How can a small protein cover a patch of nonpolar side chains that is surrounded by charged ones, many of them arginines? That was the problem posed by this largely helical site on holo-[acyl-carrier-protein] synthase from a Clostridiales bacterium.

Target sequence: MIANGVDIVSIRRVEEACARSGEAFWRRVLSEEERAIIPRNDKRKTEFLAGRFAAKEAVSKALGTGIGGEGVAMTDMKILAKENGAPYVLLSGRAKEVYERYQGRSISISISHDEGMAVAFCCIEWEKAEGEA

Starting minibinder, 93 residues: SEEERRYRRREIMFLGIFVDQIVDNAKEHYKDKELAKELIKEVLKLYRKKVAKLKKTPIEEIEKKVDEAFDEIDALAEKFIEKDKKEYGEDPQ

In silico complex, binder last:
């Protein structure tokens, strides 16, 4: 069984929200591990934030909870980078509990930016959907 | 639609992060702790009122109404910051 999630985020709206809330925005959206890899360049920084935000929304949709559903926090869905730059997901806390409850086998994501938008796609492979009871 | 609900929820979340920052700042930095408690109560009350309205706001108006909510909440917090400064002074000459 495969579940999907997709999200599209305005980079401008993320930038504006970040400008209003400052460091609190970073801490609410990004785990400590994710904050360690934030680009230093301002333009890349806002693209990074928007991409990570879109990815976490996509992951939460693929999990079937949405952000906040079943206590799933944005920081529970860590979007990290491999050495080649490709993003991957590590789940913790409530997000991990949901993933394990439904017997997740794999989780993958893709992130793109174009025309002032960030888009993310998440695919979760579930071991078995039938007979979940 | 699903996209409209997600967009609305995201804008409300941005507002919530702003409110959380105000609450945390009041707890950590206000000299007058009773004033801080009063600010926190009032900001959360205003936030809940704004969220309730935003859930019913037409999608094409969401950005405008969220920005207005940011401004109103910010103005409320600024009033309390000024009160705290006047009681304890800001000029440590």

Every structure and binding effect described here was computed, not measured.

The starting binder met the target with helices 1 and 3. Each variant was built on the best design so far and compared with it.

For F70M, the model expected binding to rise. In binder helix 3, methionine lay against target R20, as phenylalanine had. Binder Q21 gained contact with target S21 and a hydrogen bond to the target A24 backbone, and binder E63 gained a salt bridge to target R13, while binder F14 lost touch with target V14. The flexible side chain may have let the helices settle more favorably. F70M was carried forward.

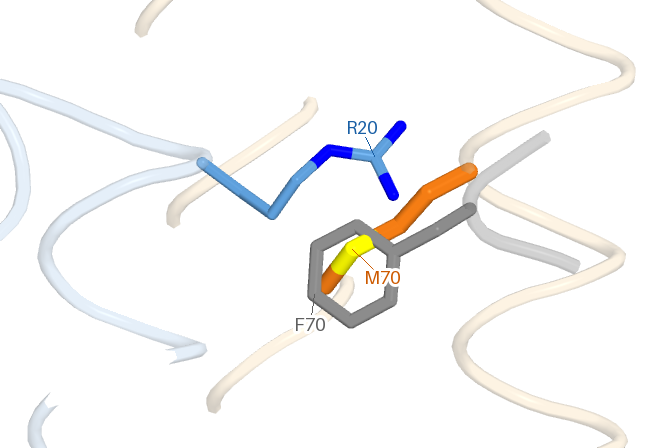
F70M beside target R20, with the old side chain in gray, the new one in orange and the target residue in blue. In every panel, a dashed line is a polar contact in that particular model; the description keeps to bonds found in a majority of the models.

Following E60S, the binder was predicted to bind about as strongly as before. Neither glutamate nor serine at this helix 3 position made a lasting contact with the target, so the charge appeared dispensable. The variant was set aside.

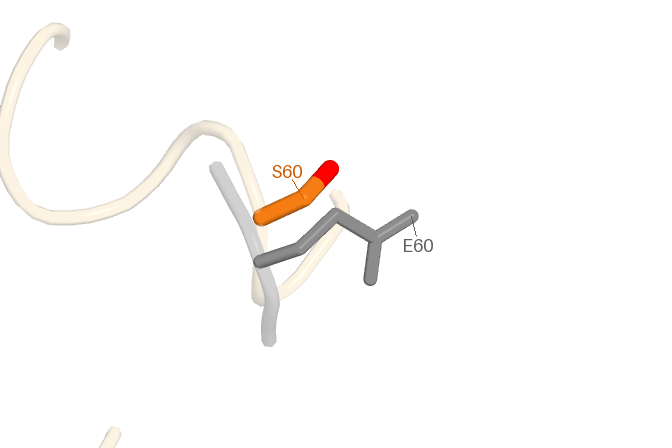
E60S, with no target residue near enough to draw.

Incorporating I73L was expected to leave affinity about the same. This exchange of nonpolar isomers in helix 3 moved a branch point in a side chain that did not engage the target. I73 stayed.

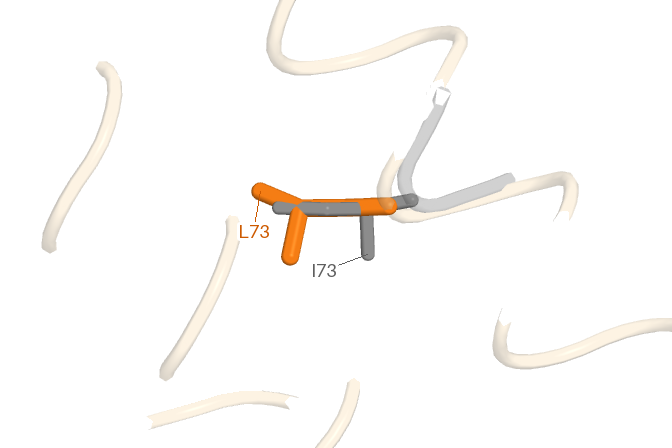
I73L, with no target residue in drawing range.

For I17F, the model expected binding to hold. In helix 1, isoleucine had rested against target A24, F25 and R28. Phenylalanine kept the F25 and R28 contacts but traded A24 for target V29. The patch seemed to accept a larger hydrophobic group without rewarding it, and I17 was retained.

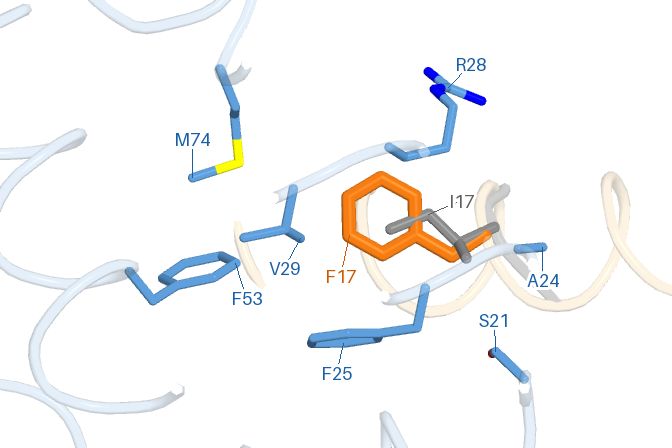
I17F among target S21, A24, F25, R28, V29, F53 and M74.

Following D32N, predicted binding was essentially unchanged. The substitution removed a negative charge from a binder loop that had no persistent target contact before or after. It was not kept.

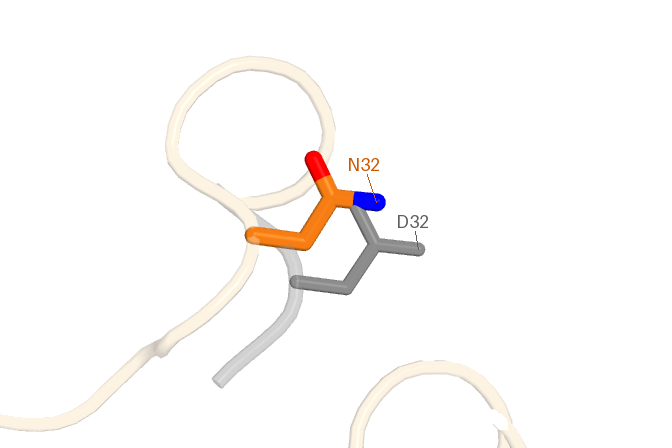
D32N, with no target residue close enough to show.

Incorporating E11D was predicted to reduce affinity sharply. Glutamate in helix 1 had both lain against target R13 and formed a salt bridge with it. Aspartate, one methylene shorter, kept only the salt bridge, and binder Q21 lost its hydrogen bond to the target A24 backbone. Charge alone was apparently insufficient without the reach of glutamate, so E11 stayed.

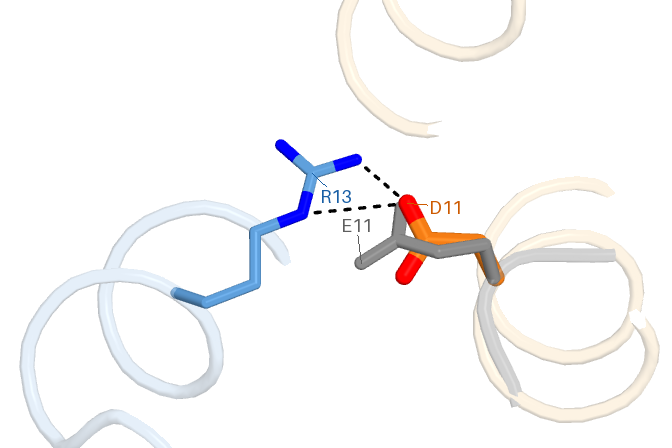
E11D next to target R13.

For E11L, the model expected binding to fall steeply. Leucine offered nonpolar bulk but no carboxylate for target R13, and the binder could no longer be placed reliably on the target. Read alongside E11D, this suggested that the position needed both length and negative charge. The variant was dropped.

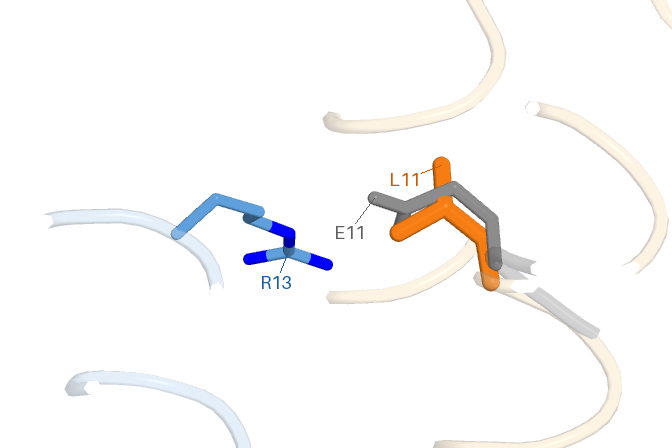
E11L laid onto the earlier design's pose, beside target R13.

Following L44K, the binder was predicted to bind more strongly. Neither residue at this helix 2 position held a contact with the target, so the contacts did not explain the gain. Lysine may simply have suited the binder's own surface better. L44K joined F70M in the best design so far.

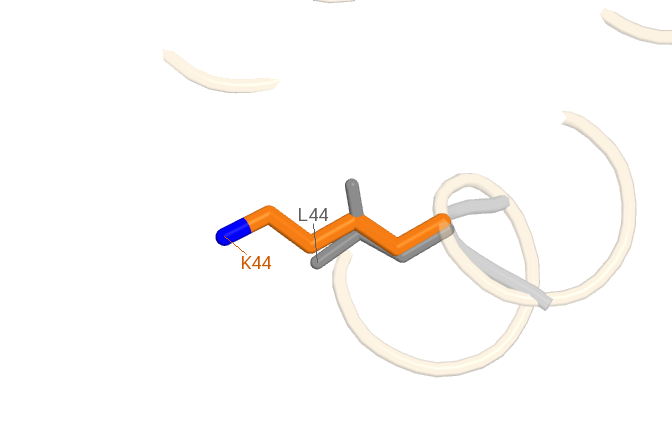
L44K, with no target residue near enough to draw.

Incorporating R10Y+E63D+V66Q was expected to reduce affinity greatly. In helix 1, R10 had formed salt bridges with target D7 and E57. Tyrosine touched both and hydrogen-bonded to D7, but could not pair with their charges. In helix 3, the shorter D63 kept target R13 and lost the bridge to target R12, while Q66 hydrogen-bonded to R13, which valine had only grazed. Binder Q21 also lost its bond to the target A24 backbone. The lost ion pairs plausibly outweighed the new hydrogen bonds, though no single substitution could be blamed. None was kept.

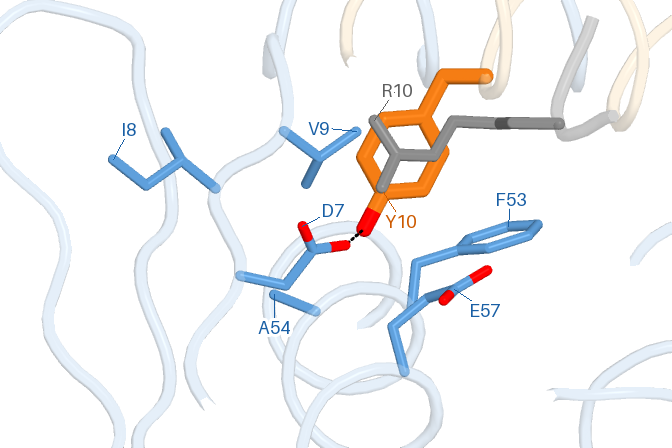
R10Y among target D7, I8, V9, F53, A54 and E57.

For Y7K+K44L+M70R, the model expected a large fall in binding. Binder positions 7 and 44 had no stable target contacts, though K44L reversed an earlier gain. R70 still lay against target R20, but now set one positive charge beside another. Elsewhere, binder E3 came near the like-charged target D7, and binder R6 gained a bridge to target E57. Repulsion and the reversal could both have contributed, and the set was discarded.

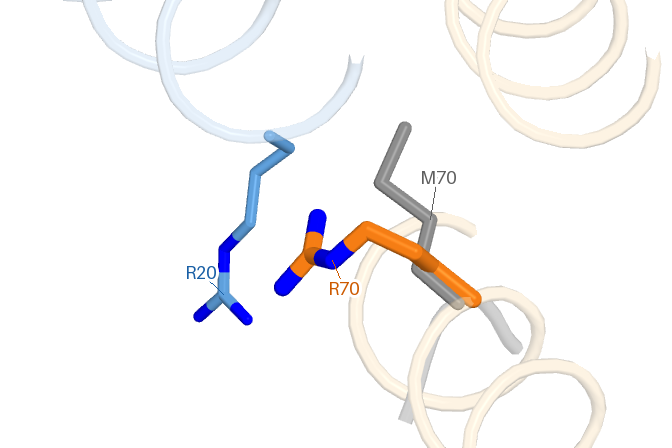
M70R beside target R20.

Following I73L, now in the design carrying K44, the binder was predicted to bind much as before. Neither side chain at this helix 3 position engaged the target, and isoleucine was retained.

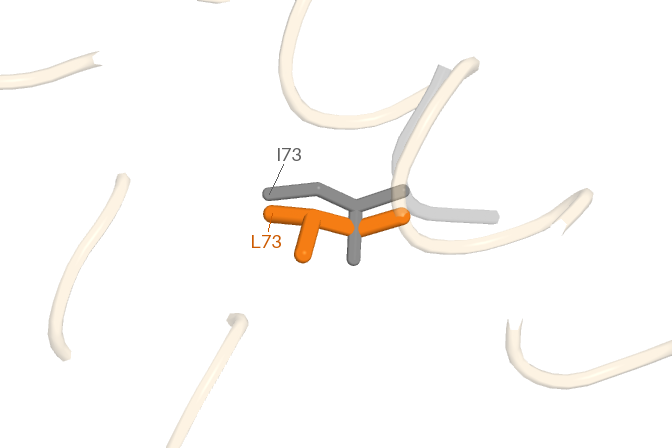
I73L, with no target residue close enough to show.

Incorporating F18R was predicted to cut affinity severely. Like phenylalanine, arginine in helix 1 leaned on target R20 and made a backbone hydrogen bond with target S21, and it added a hydrogen bond to the R20 backbone. However, binder Q21 lost its bond to target A24, and binder D24 lost its salt bridge to target R27. A cation on this arginine-rich face may have unsettled the neighboring contacts. F18 stayed.

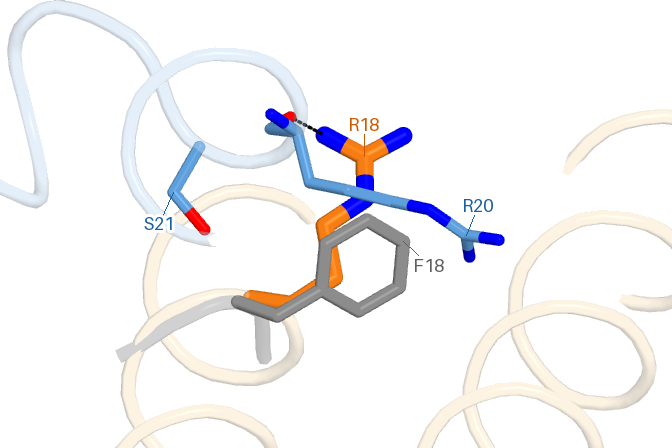
F18R with target R20 and S21.

For G16S+E60S+D84Y, the model expected binding to rise. Serine at position 16 in helix 1 formed a hydrogen bond to target R28, where glycine had offered no lasting contact. Positions 60 and 84 in helix 3 remained out of the interface, and E60S alone had made little difference earlier. The new bond, or a steadier helix without glycine, was a plausible cause, but G16S was never separated from its companions. All three substitutions were carried forward.

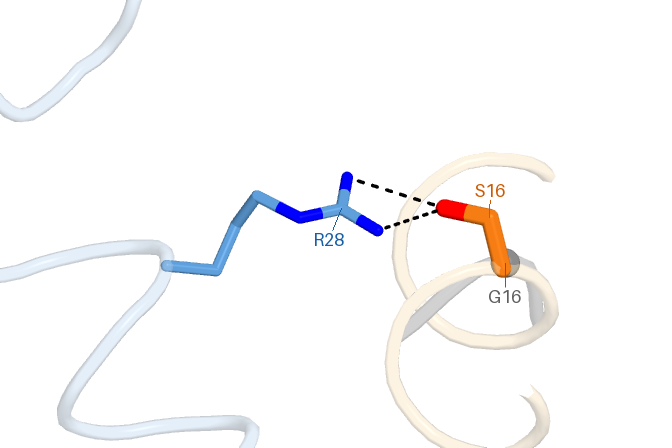
G16S next to target R28.

Following R10Q+D24E+E63R, the binder was predicted to bind more weakly. Binder Q10 still touched target F53 but lacked arginine's salt bridges to target D7 and E57. Binder E24 preserved the bridge to target R27. Binder R63 gave up the bridges to target R12 and R13 and put a positive charge near R13. Poorer charge matching at position 10, 63 or both was the likely cause, and the variant was dropped.

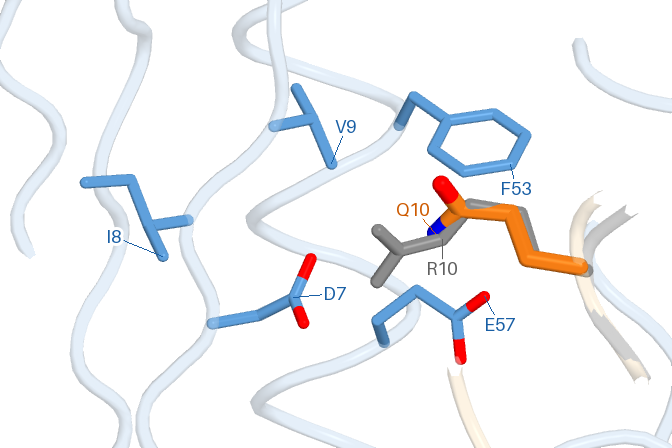
R10Q among target D7, I8, V9, F53 and E57.

Incorporating I73L into the updated design was not expected to alter affinity appreciably. The helix 3 residue again stayed out of the interface. Binder R6 gained a salt bridge to target D7, and binder R10 a contact with target V9, without evident benefit. The substitution was not adopted.

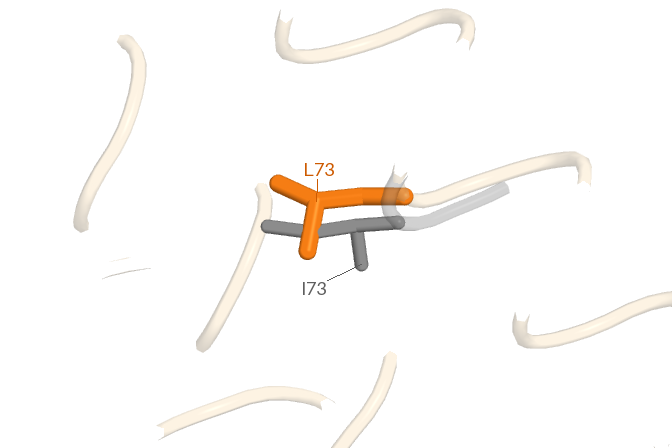
I73L, with no target residue near enough to draw.

For H29K, the model expected binding to hold. Neither histidine nor lysine at this helix 1 position kept contact with the target. The bridge from binder R6 to target D7 appeared here too, suggesting that it formed easily and added little. H29 stayed.

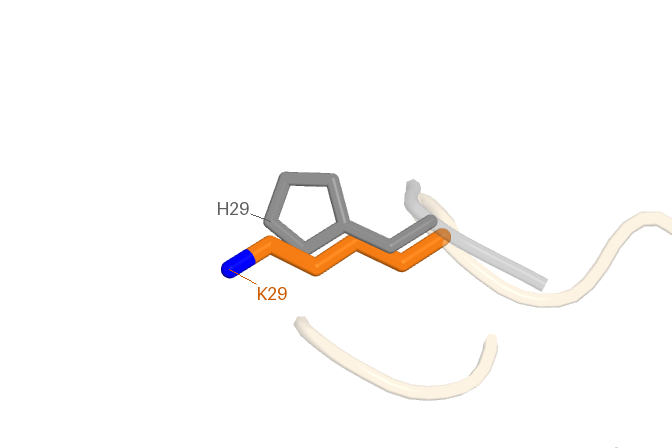
H29K, with no target residue in drawing range.

Following E11V+E63Q+D67E, the binder was predicted to bind far more weakly. The original acids, in helices 1 and 3, had all paired with target R13, and binder E63 also with target R12. Only position 67 remained charged, and the model found no dependable placement from which to read new contacts. The result echoed E11L, although the share of each substitution was unresolved. The set was discarded.

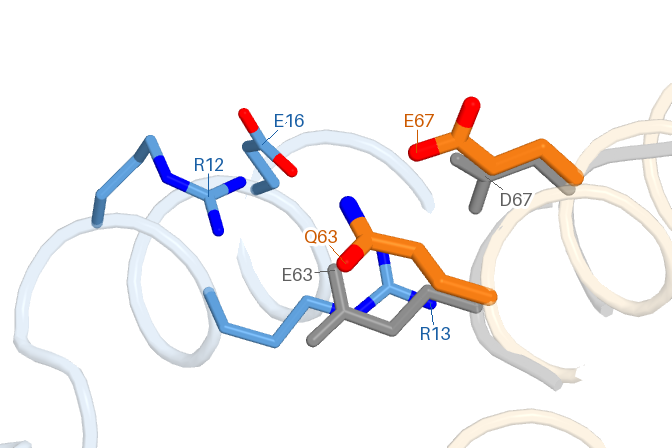
E63Q+D67E laid onto the earlier design's pose, with target R12, R13 and E16.

Incorporating F18H was predicted to leave affinity about level. Histidine in helix 1 still rested against target R20 and hydrogen-bonded to target S21, where phenylalanine had made a backbone hydrogen bond. Together with F18R, this suggested that a flat, largely uncharged ring suited the spot better than a full positive charge. F18 was retained.

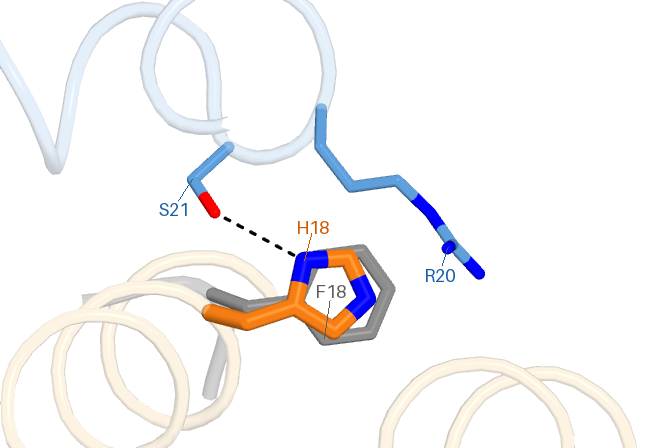
F18H with target R20 and S21.

For K53E, the model expected little change in binding. The charge reversal lay in helix 2, where neither residue had a regular partner on the target. It was not kept.

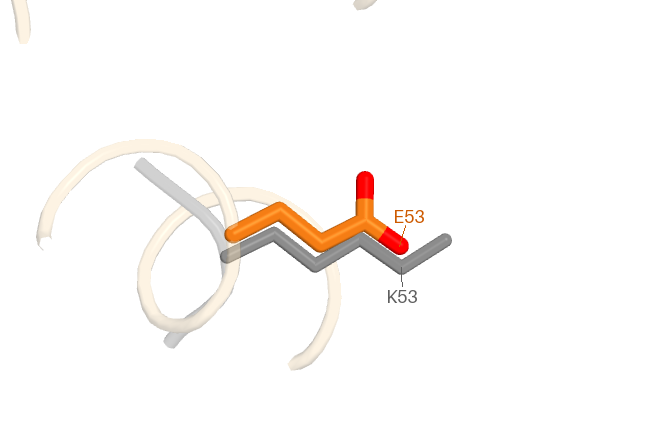
K53E, with no target residue close enough to show.

The best design overall carried G16S+L44K+E60S+F70M+D84Y. It was predicted to bind far better than the starting design, and its interface was modelled with confidence.

Final sequence: SEEERRYRRREIMFLSIFVDQIVDNAKEHYKDKELAKELIKEVKKLYRKKVAKLKKTPISEIEKKVDEAMDEIDALAEKFIEKYKKEYGEDPQ

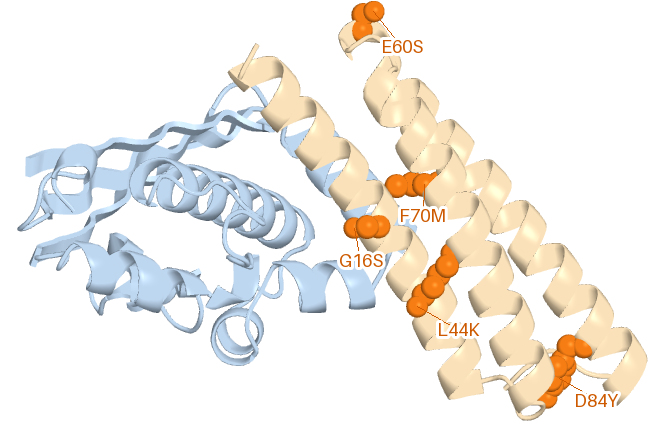
The whole final complex, with the target in pale blue, the binder in pale orange and the side chains that differ from the start as orange spheres.

Taken together, the predictions favored a nonpolar center bordered by matched charges. In helix 1, binder M13, F14 and I17 covered target A17, A24, F25, F53 and M74, with phenylalanine tolerated at binder position 17. Beside target R20, the preference was for phenylalanine or histidine at binder position 18 and methionine at 70. Binder S16 and Q21 supplied hydrogen bonds to target R28 and the A24 backbone, respectively.

Around that center, the favored design met the target's arginines with acids: binder E11, E63 and D67 at target R13, with E63 also reaching target R12, binder D71 and D74 at target R20, binder D24 at target R27, and binder D20 at target R28. Glutamate at position 11 had the most direct support. Binder R10 answered the acidic target D7 and E57, though it was only ever replaced alongside other residues. The predictions argued against shortening or neutralizing binder E11, against placing arginine beside target R20, and against combinations that gave up salt bridges from binder R10 and E63.